# Mutating a minibinder against a Bacillota 8-oxo-dGTP diphosphatase

The starting design was a helical minibinder of 76 residues, modelled with its second and third helices against an 8-oxo-dGTP diphosphatase from Bacillota. All structures and binding effects described here were computed, and none was measured.

Target sequence: MEKWDVYDKNRKFLHRTHERGVPIKDGDYHIVAHAWIRNNQKQLLLTKRHPNKPFGDLWEYPGGSIMIGESSLQGVLREIKEEIGVNLDPNNATLLKTERRDQYHDFNDIWLFDQEVDLSETSLQPEEVMDIKWVSKDELNEMEEENLLVPLVYIKELFD

Starting design: DAVADALRAATSAQAFPYLVEERGSTYARLREAKANGSPPEEIDRLSKRNKAFLRLIKASLLGKTPDELAEMWLRM

Backbone model:
């Protein structure tokens, strides 16, 4: 059973845990992290969610929940390895932004990795990820207009 | 209108999970309709409904109140 460390609205560690699948109590937050993996052409790597997941068949930046005892960086490296079989180099990581998402009961850490990934060498986790692709700024904007992305606040400045 | 009534009765904390559930249900119906070869009119209706819920989910993330979300729904 997956468990998460619990934080308050100010990201203060509460020294207790929460079990995945149990409704999260008001005022409790966990941490999720997403990887914005950027190649030399300034494209970003997106993954398509399995149809049976929440927001199924929508595209997103890959990532997931941080487990008990992990740092945010440790968790995002683990999630990317699990979901697409890629070993991200922590020396290429930049924490771009942290946002509190009250509706999701989480703090979302956005990590930028400037790292080339050969898509033919990826190994997609079949219950989690249906597809993977590089997208340009223009393609990302088109996908947002077509409602193909998991809903989130769009941050265009990361393509600058 | 059942969606507008549900939103107006909800707190902000209740509105977001409600919209996510409605979108998920609508999308499951859309997938089934496409797989079963339903009439184009029904597929179009479900597609528009799915997109409407995605817009409301995004608006909720941006801080719109349940009353504002209900009003947005009725204008779609």
């Amino acid at each position: 059973m997956e468990k998460w460390d619990v934080y308050d609205k100010n990201r203060k560690f509460l020294h207790r845990t929460h079990e995945r699948g149990v409704p999260i109590k008001d005022g409790d937050y966990h941490i999720v992290a997403h990887a914005w993996i950027r190649n030399n052409q300034k494209q970003l790597l997106l993954t398509k969610r399995h149809p049976n997941k929440p927001f199924g068949d929508l595209w997103e930046y890959p990532g997931g929940s941080i487990m008990i005892g992990e740092s945010s960086l440790q968790g995002v490296l683990r999630e990317i390895k699990e979901e697409i079989g890629v070993n991200l180099d922590p020396n290429n990581a930049t924490l771009l932004k942290t946002e509190r998402r009250d509706q999701y009961h989480d703090f979302n850490d956005i990590w930028l990795f400037d790292q080339e990934v050969d898509l033919s060498e990826t190994s997609l986790q079949p219950e989690e990820v249906m597809d993977i692709k590089w997208v340009s700024k223009d393609e990302l904007n088109e996908m947002e207009e077509e409602n193909l992305l998991v809903p989130l606040v769009y941050i265009k400045e990361l393509f600058d | 209108d059942a969606v507008a009534d549900a939103l107006r009765a909800a707190t902000s904390a209740q509105a977001f999970p409600y919209l996510v559930e409605e979108r998920g249900s609508t999308y499951a119906r859309l997938r089934e309709a496409k797989a079963n070869g339903s009439p184009p009119e029904e597929i179009d209706r479900l597609s528009k409904r799915n997109k409407a819920f995605l817009r409301l989910i995004k608006a909720s993330l941006l801080g719109k109140t349940p009353d504002e979300l209900a009003e947005m729904w009725l204008r779609m």

On binder helix 2, Phe16 lay against target Gln103 and Tyr104, Val20 against target Phe55, and Arg31 against target Pro51, while Tyr27 hydrogen-bonded to target Asp57. On helix 3, Leu54, Ile57 and Leu61 gathered around target Pro151. Binder Lys51 touched target Asn147, Lys58 paired with target Glu144, and Ser60 made a backbone hydrogen bond to target Gln103.

Each design was made by mutating the current lead, the best binder up to that point.

## Design 1: L54E

Binder Leu54, which rested on target Leu58 and Pro151, became glutamate. The binder bearing L54E was predicted to engage the target far less tightly than the starting design, which remained the lead. No reliable bound arrangement emerged, probably because burying a carboxylate against nonpolar side chains strips away its water without supplying a polar partner.

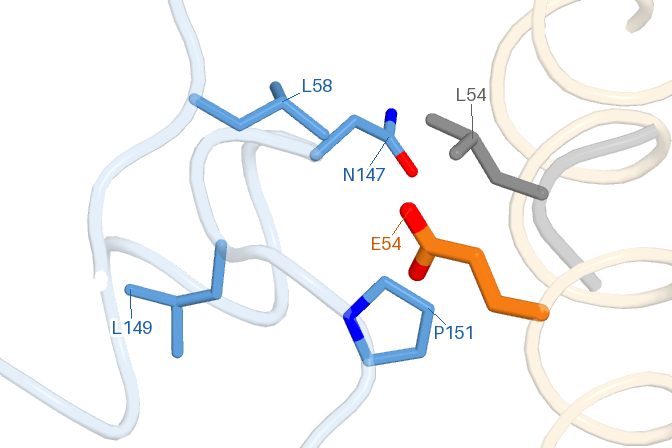
L54E with target Leu58, Asn147, Leu149 and Pro151, showing the old side chain in gray, the new in orange and target residues in blue. These views use one predicted model apiece and draw its polar contacts as dashes; the discussion ignores those that don't recur across predictions.

## Design 2: Y27H+L62M

Binder Tyr27 had touched and hydrogen-bonded to target Asp57, while Leu62 on helix 3 only grazed target Val153. Changing them to histidine and methionine seemed to enhance predicted affinity, and both mutations entered the current lead.

His27 kept the Asp57 interactions and also met target Gly56, hydrogen-bonding to its backbone, as binder Arg23 now did too. Met62 made no lasting contact. The smaller ring with its two nitrogens may have suited this polar spot, but neither mutation was tried alone.

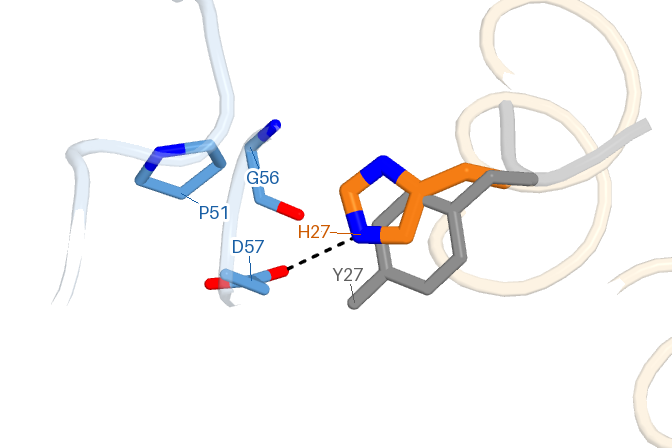
Y27H with target Pro51, Gly56 and Asp57.

## Design 3: K58Q

Binder Lys58 on helix 3, which formed a salt bridge with target Glu144, became glutamine. The computed binding outlook was positive, and K58Q was carried forward.

Gln58 lay against target Pro151 and hydrogen-bonded to the backbone of target Leu152. Exposed salt bridges often contribute little because water competes for both charges, so a snug amide bonded to the main chain was plausibly worth more.

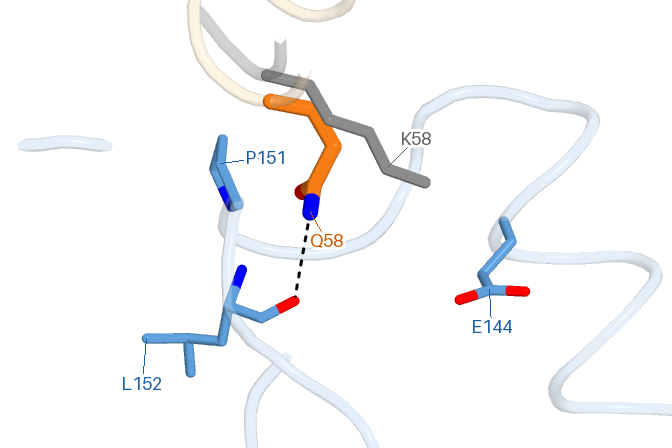
K58Q with target Glu144, Pro151 and Leu152.

## Design 4: R55T+L61E

On binder helix 3, Arg55 had touched and hydrogen-bonded to target Asn147, and Leu61 had nestled against target Gln103, Tyr104 and Pro151. With threonine and glutamate in their places, predicted binding suffered badly, and the pair was dropped.

The binder could no longer be placed with confidence. A charge in the largely nonpolar site of Leu61 was a likely cause, although losing Arg55 may have contributed.

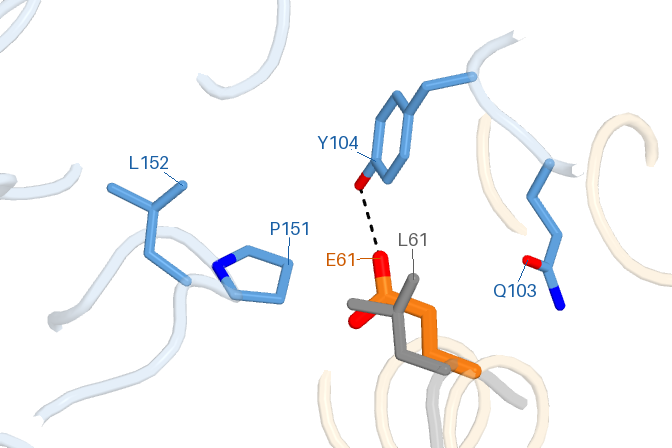
L61E with target Gln103, Tyr104, Pro151 and Leu152.

## Design 5: K51R+R55Q

Binder Lys51 and Arg55 both leaned on target Asn147, the latter with a hydrogen bond. The K51R+R55Q variant was modelled to engage the target about as strongly as the current lead did, and was not kept.

Arg51 still touched Asn147, and Gln55 retained the hydrogen bond without the packing. This suggested that position 55 did not need a positive charge to serve its neutral partner.

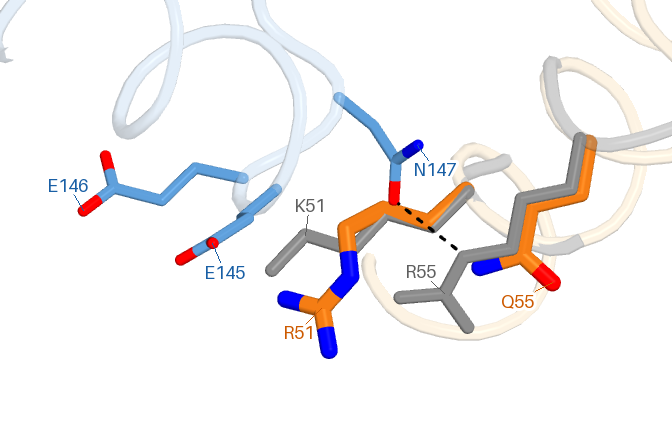
K51R+R55Q with target Glu145, Glu146 and Asn147.

## Design 6: A28K

Binder Ala28 on helix 2 had no persistent contact with the target. With lysine in its place, the binder was expected to bind about the same, and the current lead stood. Lys28 found no partner either, despite sitting next to binder His27.

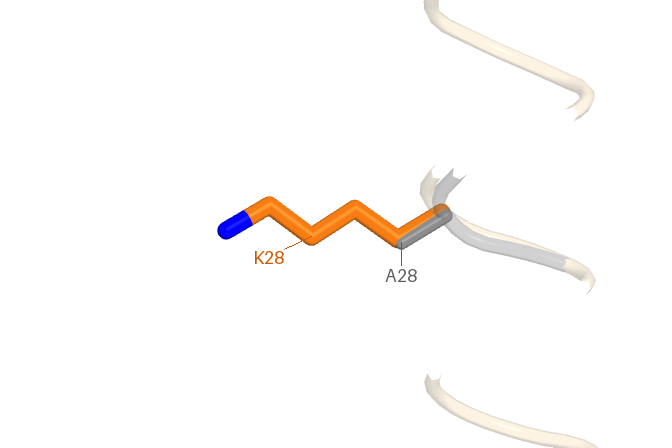
A28K, with no target residue close enough to draw.

## Design 7: V3F+Q58R

Binder Val3 on helix 1 lay outside the interface, whereas Gln58 held target Pro151 and the Leu152 backbone. The binder bearing V3F+Q58R was predicted to engage the target much less tightly than the current lead, and was discarded.

Phe3 stayed out of contact. Arg58 touched target Glu144 in place of the glutamine's partners, and binder Arg23 lost its packing against target Phe55. Together with design 3, this pointed to a preference for glutamine over long cationic residues at 58, though an effect of Phe3 on the fold could not be excluded.

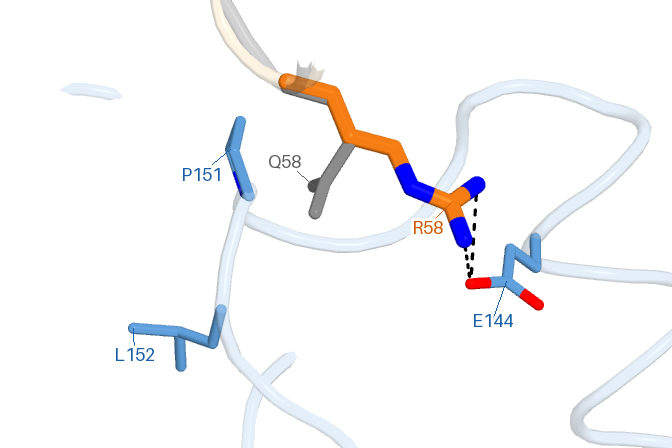
Q58R with target Glu144, Pro151 and Leu152.

## Design 8: R31G

Binder Arg31 on helix 2 lay against target Pro51 and hydrogen-bonded to target Asn52. Replacing it with glycine seemed to diminish predicted affinity sharply, so arginine stayed.

Gly31 retained neither interaction, and target Phe55 lost contact with binder Arg23 while gaining it with binder Leu54. Removing the side chain probably cost an anchor, and glycine may also have loosened the helix.

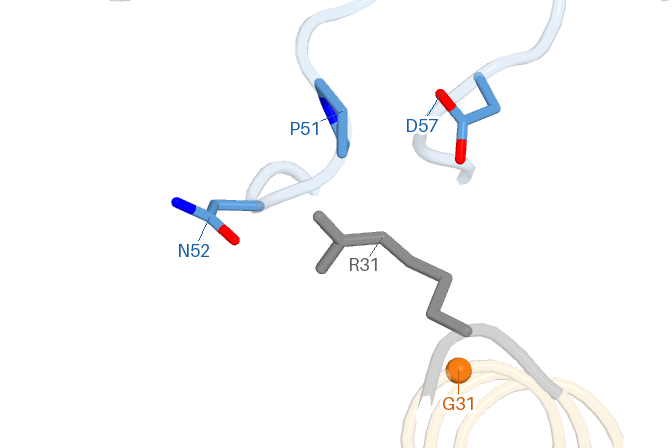
R31G with target Pro51, Asn52 and Asp57.

## Design 9: V20M

Binder Val20 on helix 2, seated against target Phe55, became methionine. The computed binding outlook was negative, and valine was retained.

Met20 still touched Phe55, and binder Leu54 now did too, so the contacts did not explain the decline. A long, flexible side chain may have cost more to immobilize than compact valine.

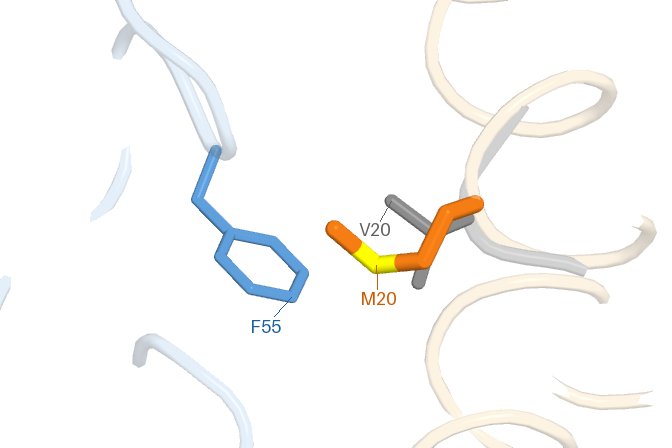
V20M with target Phe55.

## Design 10: I57E

Binder Ile57 on helix 3 bridged target Phe55 and Pro151. On its mutation to glutamate, modelled binding suffered severely, and the current lead was unchanged.

No dependable complex was obtained. As at position 54, the likely problem was a charge facing nonpolar rings that could not compensate for its lost hydration.

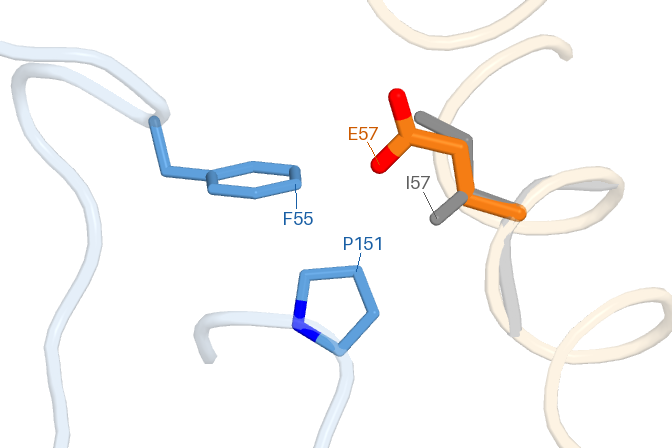
I57E laid onto the earlier design's pose, with target Phe55 and Pro151.

## Design 11: L61I

Binder Leu61, in contact with target Gln103, Tyr104 and Pro151, became isoleucine. This variant was predicted to engage the target about as strongly as the current lead did, and leucine stayed.

Ile61 kept Tyr104 and Pro151 but let go of Gln103. Covering the two rings apparently mattered more than the exact branching of the side chain.

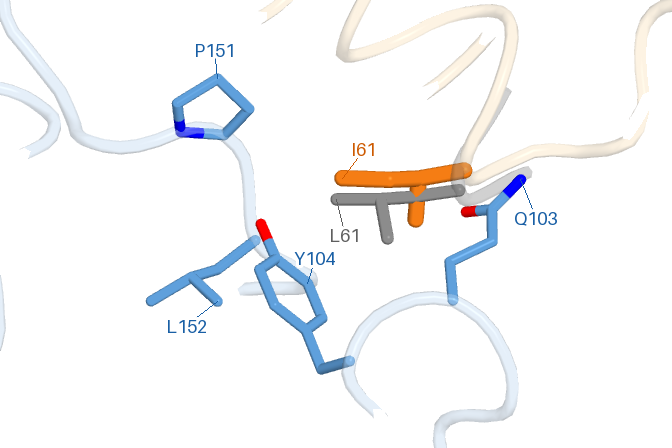
L61I with target Gln103, Tyr104, Pro151 and Leu152.

## Design 12: R23Q

Binder Arg23 on helix 2 touched target Phe55 and Leu58 and hydrogen-bonded to the backbone of target Gly56. With glutamine in its place, the binder was expected to bind better, and it became the current lead.

Gln23 kept only the Phe55 contact, and binder Leu54 also reached that ring. Leu54 had done so in the poorer designs 8 and 9 as well, so the contacts alone did not account for the gain. A shorter, neutral side chain may have been easier to accommodate beside the nonpolar patch.

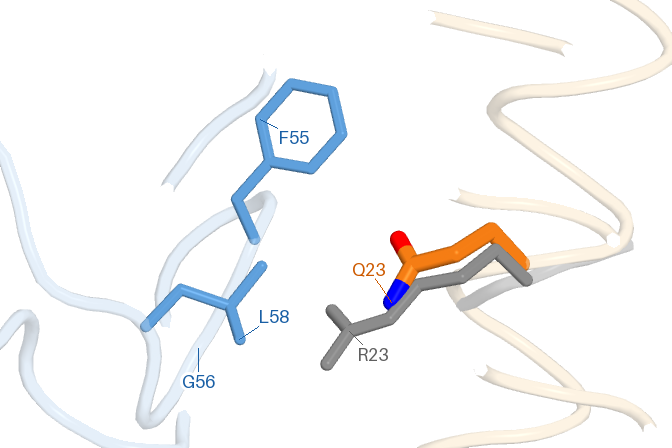
R23Q with target Phe55, Gly56 and Leu58.

## Design 13: K48R

Binder Lys48 on helix 3 had no regular partner on the target. The binder bearing K48R was computed to engage about as tightly as the current lead, and was set aside. Arg48 preserved the charge and likewise formed no stable contact.

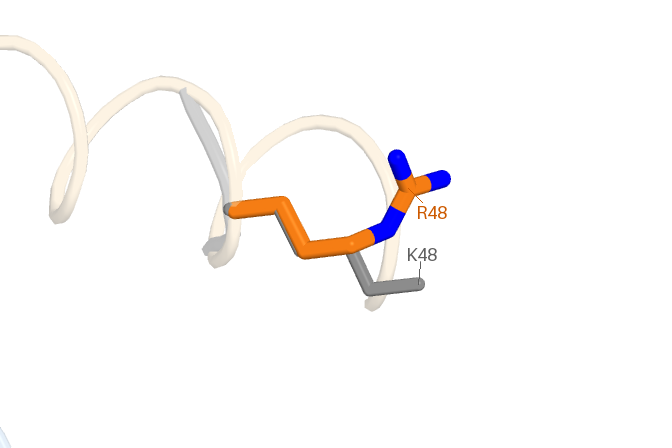
K48R, with no target residue near enough to show.

## Design 14: P40Q+E41A

Binder Pro40 and Glu41 sat at the start of helix 3, off the interface. P40Q+E41A seemed to leave predicted affinity intact, and was not adopted. Neither Gln40 nor Ala41 engaged the target, which probably explained why losing a proline and a charge together mattered so little.

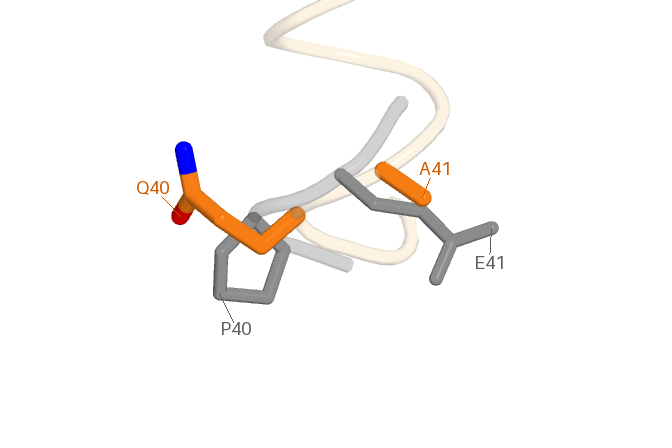
P40Q+E41A, with no target residue within drawing range.

## Design 15: S38D

Binder Ser38, in a loop clear of the target, became aspartate. The modelled binding outlook was neutral, and serine remained. Asp38 also stayed clear, so its charge presumably remained in water, unlike those introduced at positions 54 and 57.

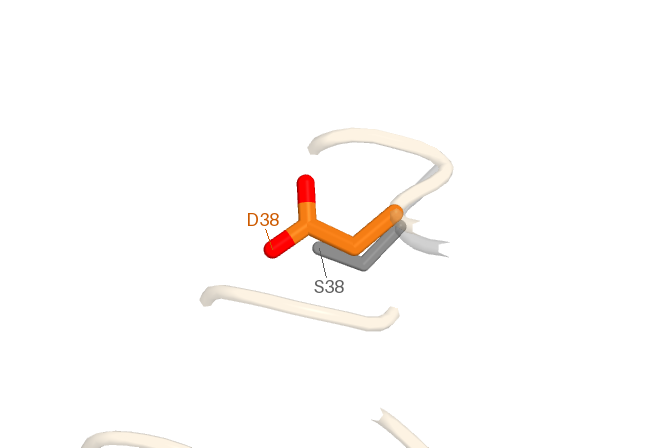
S38D, with no target residue close enough to appear.

## Design 16: R8F

Binder Arg8 on helix 1, which made no sustained target contact, became phenylalanine. Predicted binding was essentially unaffected, and the current lead stood. Phe8 did not reach the target, so the added hydrophobic surface apparently had nothing there to cover.

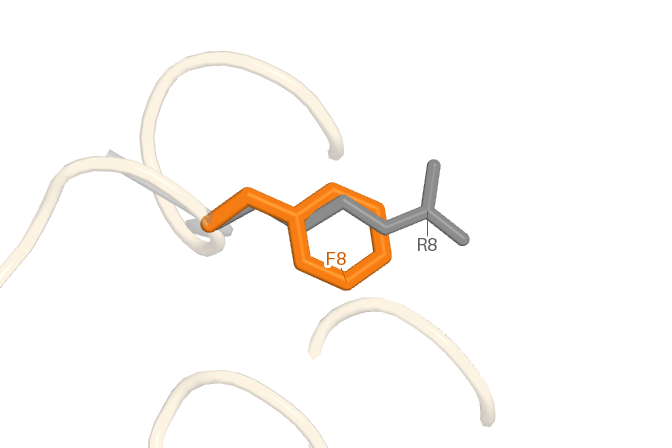
R8F, with no target residue near enough to draw.

## The resulting design: R23Q+Y27H+K58Q+L62M

Design 12 was the best overall. It was predicted to bind far better than the starting design, and its interface was modelled with confidence.

Final sequence: DAVADALRAATSAQAFPYLVEEQGSTHARLREAKANGSPPEEIDRLSKRNKAFLRLIQASLMGKTPDELAEMWLRM

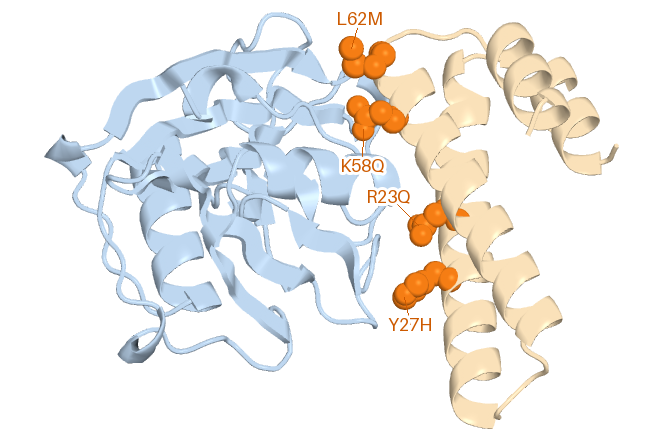
The whole final complex, with the target in pale blue, the binder in pale orange and the side chains changed by R23Q+Y27H+K58Q+L62M as orange spheres.

## What this target wants from a binder

The predictions favored a nonpolar center, with binder Leu54, Ile57 and Leu61 covering target Phe55, Leu58, Tyr104 and Pro151. Isoleucine served about equally at 61, while compact valine was preferred to methionine at 20. Binder Phe16 and Ser60 kept their contacts around target Gln103, but were never varied.

Around that center, the predictions favored neutral glutamine at binder position 23, beside target Phe55, and at 58, where it reached the backbone of target Leu152. Histidine at 27, bonded to target Gly56 and Asp57, was favored in combination with Met62. Binder Arg31 was worth keeping, and it ended against target Pro51 with a salt bridge to target Asp57. Binder positions 51 and 55 tolerated other polar residues that still reached target Asn147.

The predictions argued against glutamate at binder positions 54 and 57 and glycine at 31. Glutamate at 61 and arginine at 58 also looked unfavorable, though each was seen only alongside a second mutation. Designs that changed only positions outside the interface left predicted binding about where it was.